Side-chain substitutions in a minibinder against a TlpA family reductase

The starting design is a helical minibinder of 65 residues that rests its first two helices and the following loop against a TlpA family protein disulfide reductase from Flavobacteriales. All structures and outcomes here are computed, not measured, and may not reflect real binding.

Target sequence: MIQTKLIISVFLSSLLTLSCSTNENKKANNPKDSETEVTSFERNPKDIVTVDDVKLEVYDFENFEPFTKQMDNKIHIINFWATWCIPCVKELPYFEQLSEKYPTVEILLVSMDFSTKIESDLIPFIQKNKLKSEVIMLHEPDGNSWIPKIDPNWSGAIPATIIYKNEKVKFYEQSFTFEELETEYLKFTK

Starting design: QLDYTKNLLALQYRQSKESSENGLEEEKEKFVELMEEFDGSDESYKKLEDLNAEIQKAIAEKAKQ

Co-folded model of the target and the binder:
């Protein structure tokens, strides 16, 4: 049958009309060291919300879980927090201070803020407080499906923190002072 | 009022777990739907408290049988 659908196949050559294709040589101009941390796995967020220069990735648990299991010989700190959690907010500067003192630590701040309040509450908080550590959101409405997988004794209360390096893992249902946080971090440096 | 600043996620977890363990599938689905819309308003919190009370009552009624 004379299906002329082949004519709707876009010419990839239309890309060549730019002639400025030499600028494509800088293909890796995004990433890097300031915005999204490099991970040992391919990221698969279910949503990305961008306001100004803030780019917030939103994950379900299935696609969040690999953040907790990187076998990359780095020390990872994963902190569960929210803007409405007063003790969480009070400890955030200590994670920033730790990252400044030990630049090789990988810190991930996992927001438990409401998915309906990303633009009104979460992103403005990140901007106002000038958070430098990477922030993502975990949105998994059924806590029973995932909270025990983080730690079987976790009540679900925040702040809560995972510190891990390869297979060595410790979970903390507590807030930290800087001294407490540094003490636990140093146990992972050997 | 309940202290939201520390315990909201724990309350959400406990309600989901109790509904599942007691075969309260309709209440579990109501809970999931509520969490999709939850916005931290007094109205949202009241709906969560009301649902928790409903779940606890249903659990208590089953325990009497």
């Amino acid at each position: 049958m004379i299906q002329t659908k082949l004519i709707i196949s876009v010419f990839l050559s239309s890309l060549l009309t730019l002639s400025c294709s030499t600028n494509e040589n800088k293909k890796a101009n995004n990433p890097k060291d300031s915005e999204t941390e490099v991970t040992s796995f391919e990221r698969n967020p279910k949503d990305i919300v961008t306001v100004d220069d803030v780019k917030l990735e939103v994950y379900d648990f299935e696609n969040f879980e690999p953040f907790t299991k990187q076998m990359d010989n780095k020390i990872h700190i994963i902190n569960f927090w929210a803007t409405w959690c007063i003790p969480c907010v009070k400890e955030l500067p200590y994670f920033e201070q730790l990252s400044e003192k030990y630049p090789t630590v990988e810190i991930l701040l996992v927001s438990m803020d409401f998915s309906t309040k990303i633009e009104s509450d979460l992103i403005p908080f990140i901007q106002k407080n000038k958070l430098k550590s990477e922030v993502i959101m975990l949105h998994e409405p059924d806590g029973n499906s995932w909270i025990p997988k983080i730690d079987p004794n976790w009540s679900g209360a925040i702040p809560a923190t995972i510190i891990y390096k390869n297979e060595k893992v410790k979970f903390y249902e507590q807030s930290f002072t800087f001294e407490e946080l540094e003490t636990e971090y140093l146990k992972f440096t050997k | 009022q309940l202290d939201y600043t520390k315990n909201l996620l724990a309350l959400q977890y406990r309600q989901s777990k109790e509904s599942s363990e007691n075969g309260l599938e309709e209440e579990k689905e109501k809970f999931v739907e509520l969490m999709e819309e939850f916005d931290g308003s007094d109205e949202s919190y009241k709906k969560l408290e009301d649902l928790n009370a409903e779940i606890q009552k249903a659990i208590a009624e089953k325990a009497k049988q």

On the binder's first helix, L8 lies against target W84 and F114, and L9 sits among target M112, W146, I147, W154 and G156. Binder A10, Y13 and S16 extend that face. From the second helix, K28 forms a salt bridge with target D142, while M35 and E36 meet target P141. Binder F38, in the loop, rests on target F114. Each round alters the working design, meaning the best so far, and only improvements are carried forward.

Round 1 combines T5Y and K6E, and predicted binding is essentially unchanged. Binder T5 grazes target W84, C85 and I86, and the tyrosine grazes only W84. Position 6 has no lasting contact with either charge, so both positions seem peripheral.

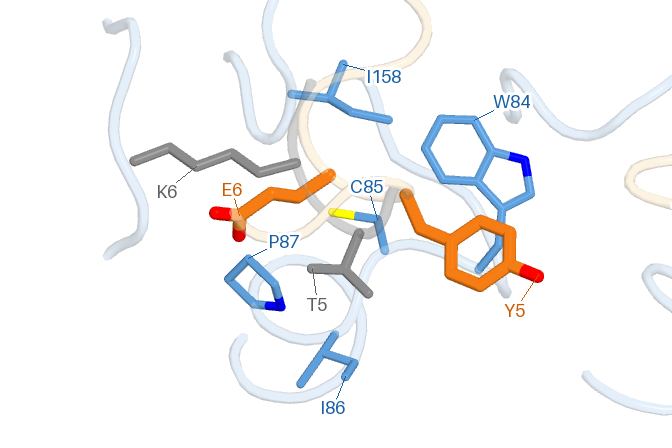
T5Y and K6E near target W84, C85 and I86, with old side chains gray, new ones orange and target residues blue. In every panel, a dashed line is a polar contact in that particular model; a bond that most other predictions lack is treated as absent in the text.

Round 2 tries A10L, which is predicted to make a looser binder than the working design. The alanine nestles against target G156 and A157, sharing a backbone-to-backbone hydrogen bond with G156. With leucine, the binder cannot be placed reliably. Backbones this close probably leave little room for a larger side chain.

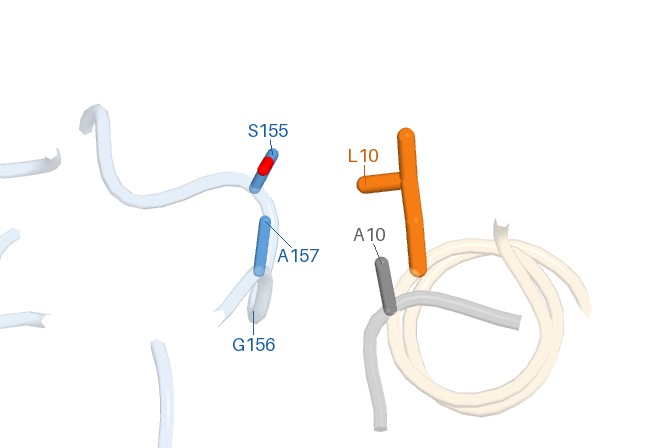
A10L laid onto the earlier design's pose, beside target S155, G156 and A157.

In round 3, swapping T5V into the working design leaves expected binding about the same. Valine replaces threonine's hydroxyl with a methyl and, like tyrosine, keeps just a glancing contact with target W84.

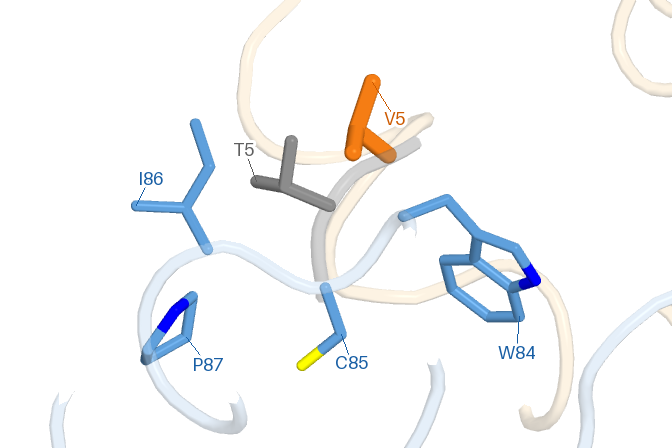
T5V beside target W84, C85, I86 and P87.

Round 4 makes Y13M, and predicted binding goes down. The tyrosine spreads across target G143, N144, I147, P148 and S155, whereas the methionine variant has no dependable bound position. A flexible chain may be a poor substitute for a broad, rigid ring on this surface.

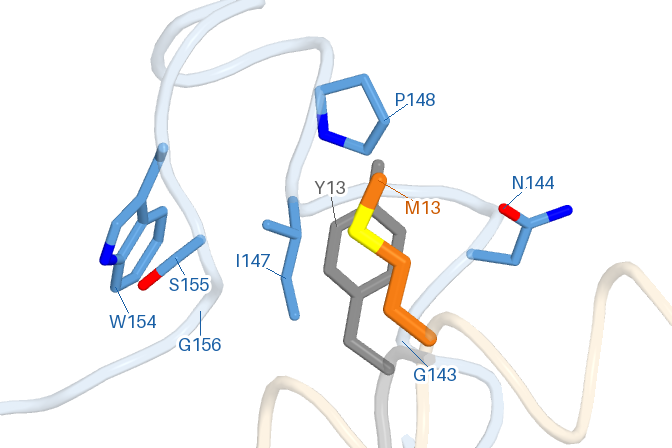
Y13M with target G143, N144, I147, P148 and S155.

Round 5 introduces S16T, which is expected to benefit binding greatly. Serine hydrogen-bonds to target D142. Threonine instead packs against target D142 and N144 and hydrogen-bonds to the backbone of G143 and N144. Its extra methyl plausibly adds packing while orienting the hydroxyl. Elsewhere, binder E36 gains packing with target H139, and binder A10 loses it with target A157. S16T joins the working design.

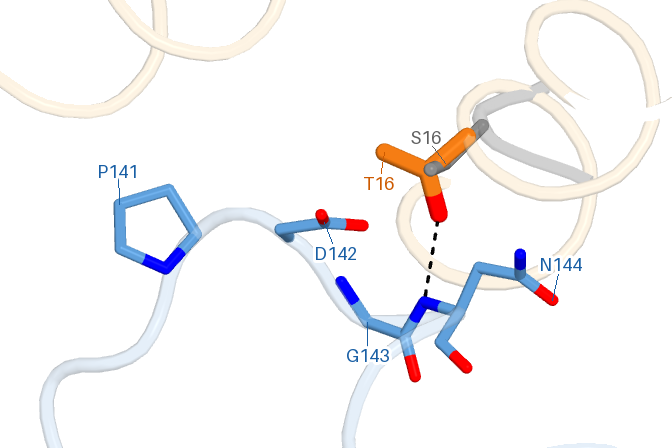
S16T with target P141, D142, G143 and N144.

Round 6 pairs L11F with E36D, and the prediction places the pair above the working design. Neither side chain at binder position 11 engages the target consistently. At 36, the shorter aspartate keeps the hydrogen bond to target H139 but gives up the packing there, while binder K28 and V32 gain packing against target D142. The second helix may settle closer, though neither substitution can be credited alone. Both are carried forward.

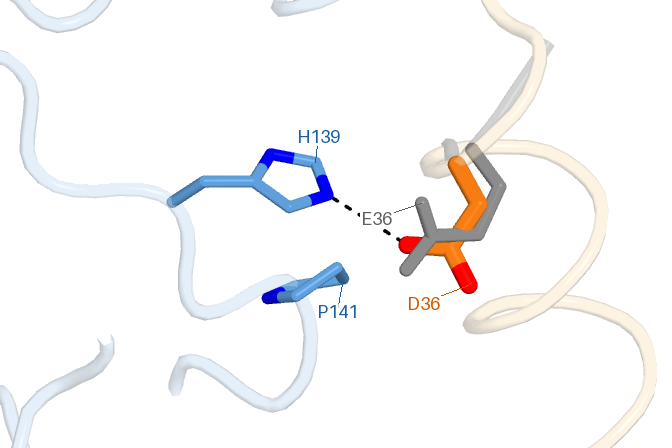
E36D beside target H139 and P141.

For G40E, in round 7, the computed change in binding is a large decrease. Binder G40, in a loop, only brushes target F114, and the glutamate variant's placement is uncertain. So faint a contact explains little, but the loop may need glycine's small size or backbone freedom.

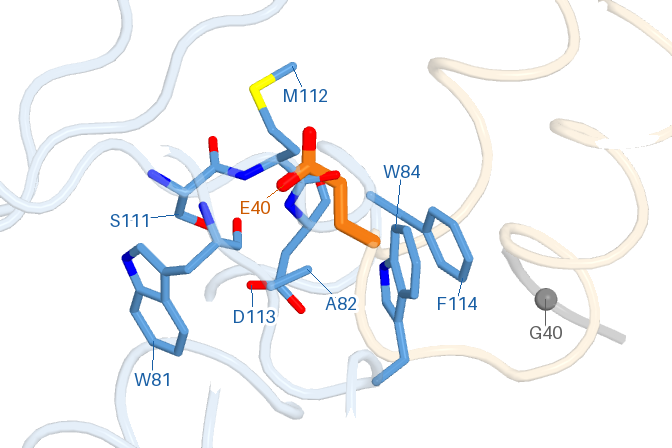
G40E laid onto the earlier design's pose, with target W84, M112, D113 and F114.

Round 8 brings T16H and F31Y, together predicted to make a much looser binder. Histidine packs against target D142 and N144 but lacks threonine's hydrogen bonds to the target backbone. Either ring at binder position 31 merely skims target P141. Binder S20 gains a hydrogen bond to target N144, while binder Y13, K17 and K28 lose packing with target S155, N144 and D142, respectively. The lost threonine bonds are a plausible cause, although the two substitutions are not separated.

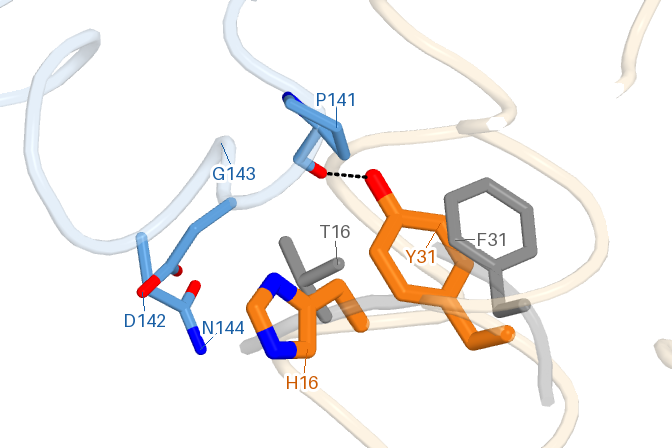
T16H and F31Y with target P141, D142, G143 and N144.

Swapped into the working design in round 9, N7S and L9H severely impair modelled binding. Serine at 7 loses only a faint contact with target A157. Histidine at 9 meets target W84 and M112, giving up leucine's contacts with target W146, I147, W154 and G156. Binder T16 also loses its bond to target G143, and binder K28 its packing against target D142. A polar ring probably suits this hydrophobic pocket poorly, but N7S may contribute.

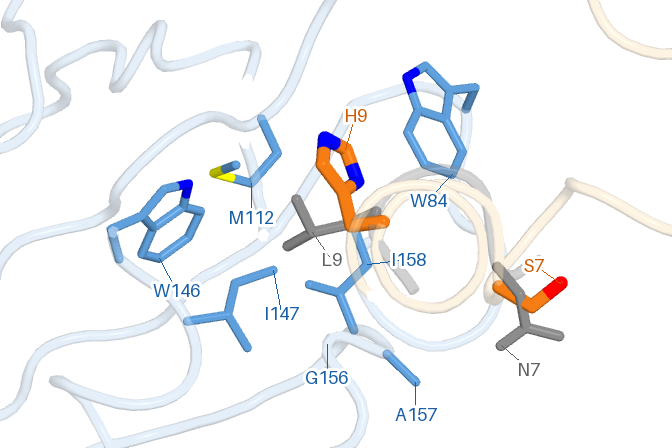
L9H and N7S with target W84, M112, W146, I147 and A157.

Round 10 makes Y13R, and predicted binding falls sharply. Arginine retains target I147 and P148, trades N144 and S155 for G143, and hydrogen-bonds to the backbone of target W154. Binder T16 gains a bond to target D142, but binder L8 loses target W84 and binder A10 loses its backbone bond to target G156. Taken with the methionine result, this suggests that the ring helps seat the whole helix.

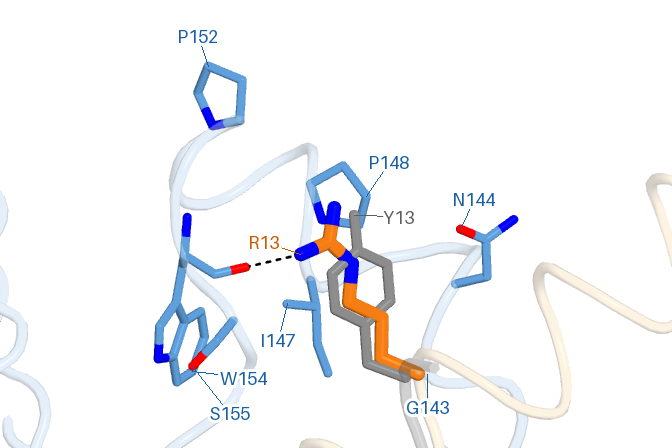
Y13R with target G143, I147, P148 and W154.

Round 11 tries L8M, which is expected to be neutral for binding. Methionine covers target W84 and F114 as leucine does, so these aromatic residues appear to accept either hydrophobic chain. The working design keeps leucine.

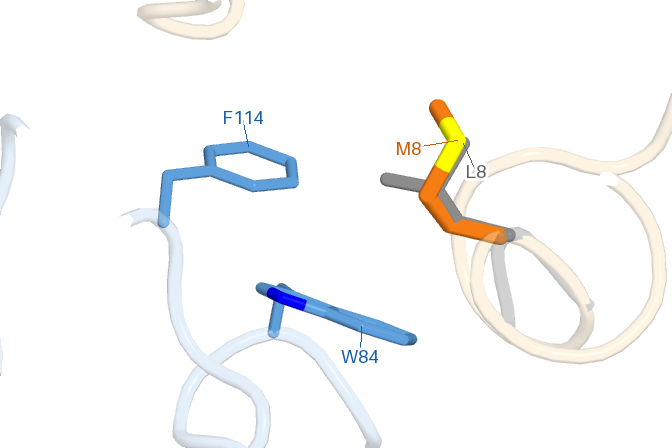
L8M beside target W84 and F114.

Round 12 introduces Q12L, and the prediction puts it far below the working design. Glutamine lightly touches target P141 and G143, while leucine holds no stable contact. That small loss hardly accounts for the drop, though a nonpolar group may be unwelcome beside exposed target backbone.

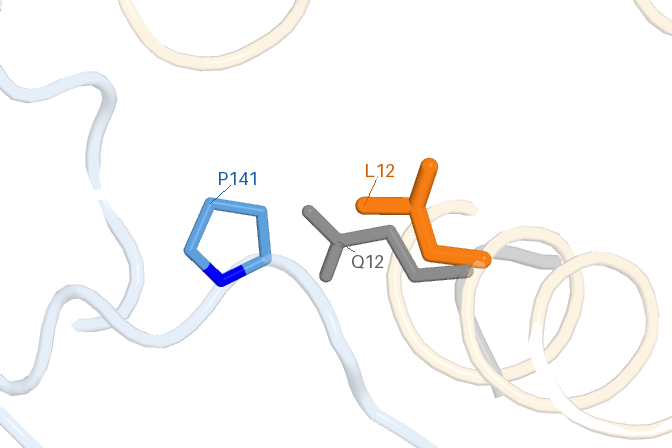
Q12L near target P141.

For Y45F, in round 13, the predicted change in binding is a decrease. This tyrosine on the binder's third helix just reaches target F114, and removing its hydroxyl ends that contact. The contacts offer no fuller explanation.

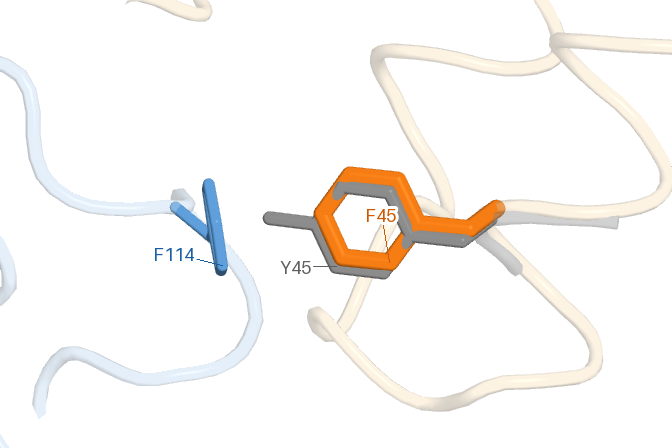
Y45F near target F114.

Round 14 tries F38W, which is expected to make a far looser binder. Tryptophan preserves both the packing against target F114 and the backbone hydrogen bond with target T116. The losses lie farther away, in binder T16's bond to target G143 and binder K28's packing against target D142. The larger ring may shift the binder, but the contacts leave the cause unclear.

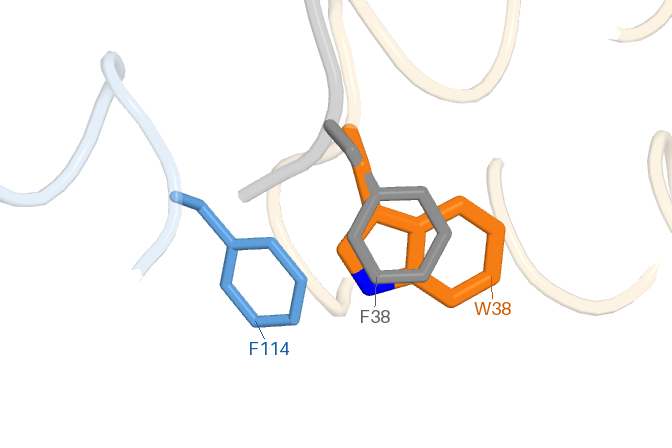
F38W beside target F114.

In round 15, putting Q12N into the working design boosts predicted binding. Where glutamine only grazes target P141 and G143, asparagine hydrogen-bonds to the backbone of both. One methylene shorter, it seems to place its amide within bonding reach, offering what leucine cannot. Binder T16 loses its bond to target G143 but gains packing with N144. Binder D36 gains packing with target P141, and binder K28 loses packing with target D142 while keeping the salt bridge. Q12N is carried forward.

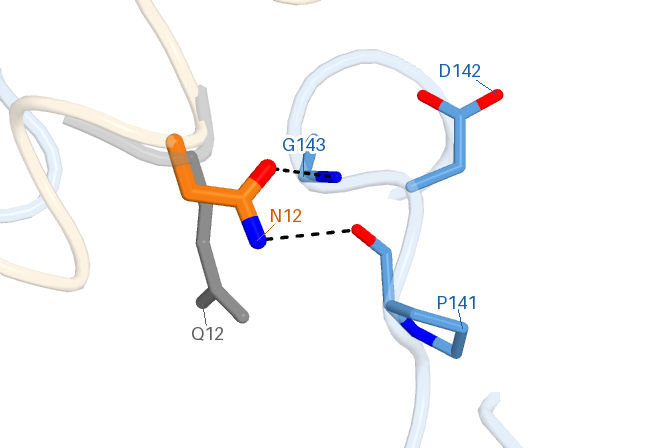
Q12N with target P141, D142 and G143.

Round 16 returns to G40E, now alongside binder N12, and predicted binding is steeply down. Glycine's light contact with target F114 again gives way to a complex with no reliable arrangement, which supports the idea of a constraint in this binder loop.

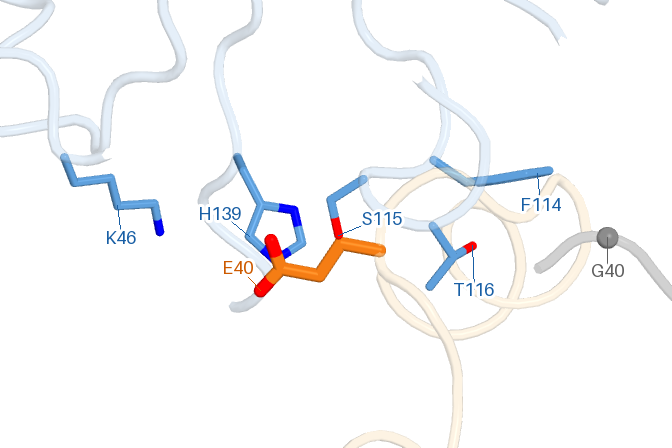
G40E laid onto the earlier design's pose, with target F114, S115, T116 and H139.

Round 17 makes T16V, which is expected to be strongly detrimental to binding. Valine has nearly threonine's shape but no hydroxyl. It still touches target N144, yet loses the hydrogen bond to that residue's backbone and the packing against target D142. Binder K28's salt bridge also disappears. Alongside serine and histidine, this suggests that position 16 needs both a hydroxyl and a compact branch.

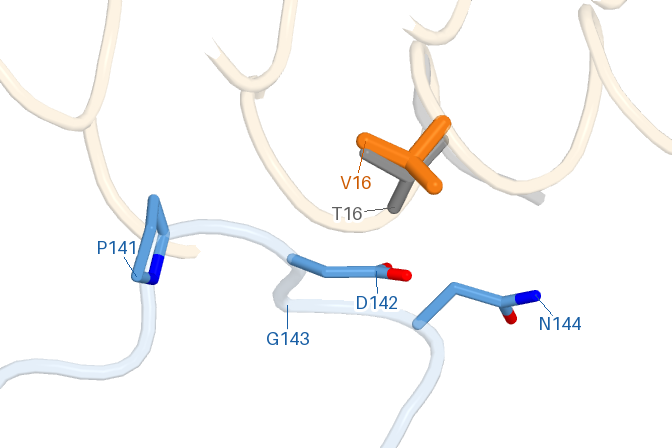
T16V with target P141, D142, G143 and N144.

The best design overall comes from round 15 and carries L11F, Q12N, S16T and E36D. It is predicted to bind far better than the start, and its interface is modelled with confidence.

Final design: QLDYTKNLLAFNYRQTKESSENGLEEEKEKFVELMDEFDGSDESYKKLEDLNAEIQKAIAEKAKQ

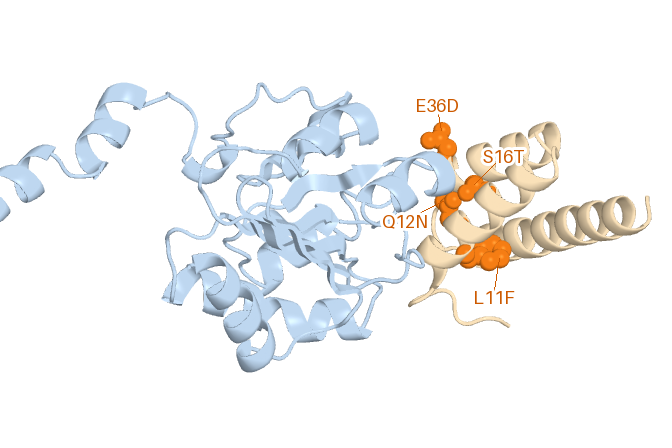
The final complex, with the target pale blue, the binder pale orange and the side chains of L11F, Q12N, S16T and E36D as orange spheres.

The predictions favor a binder that joins hydrophobic packing to short polar side chains. The packing comes from leucine or methionine at binder position 8 against target W84 and F114, leucine at 9 among target M112, W146, I147 and W154, tyrosine at 13 over target I147 and P148, and phenylalanine at 38 against target F114. Along the target backbone from P141 to N144, the favored hydrogen-bonding partners are binder N12 and T16. Binder K28 pairs with target D142, binder V32 and M35 cover target P141, and binder D36 bonds to target H139, though its advantage is seen only together with L11F.

The predictions also favor keeping binder A10 and G40 small and retaining the hydroxyl of binder Y45, while positions 5 and 6 tolerate the changes tried. They argue against flexible replacements at 13, leucine at 12, a side chain without a hydroxyl at 16, tryptophan at 38 and, probably, a polar residue at 9.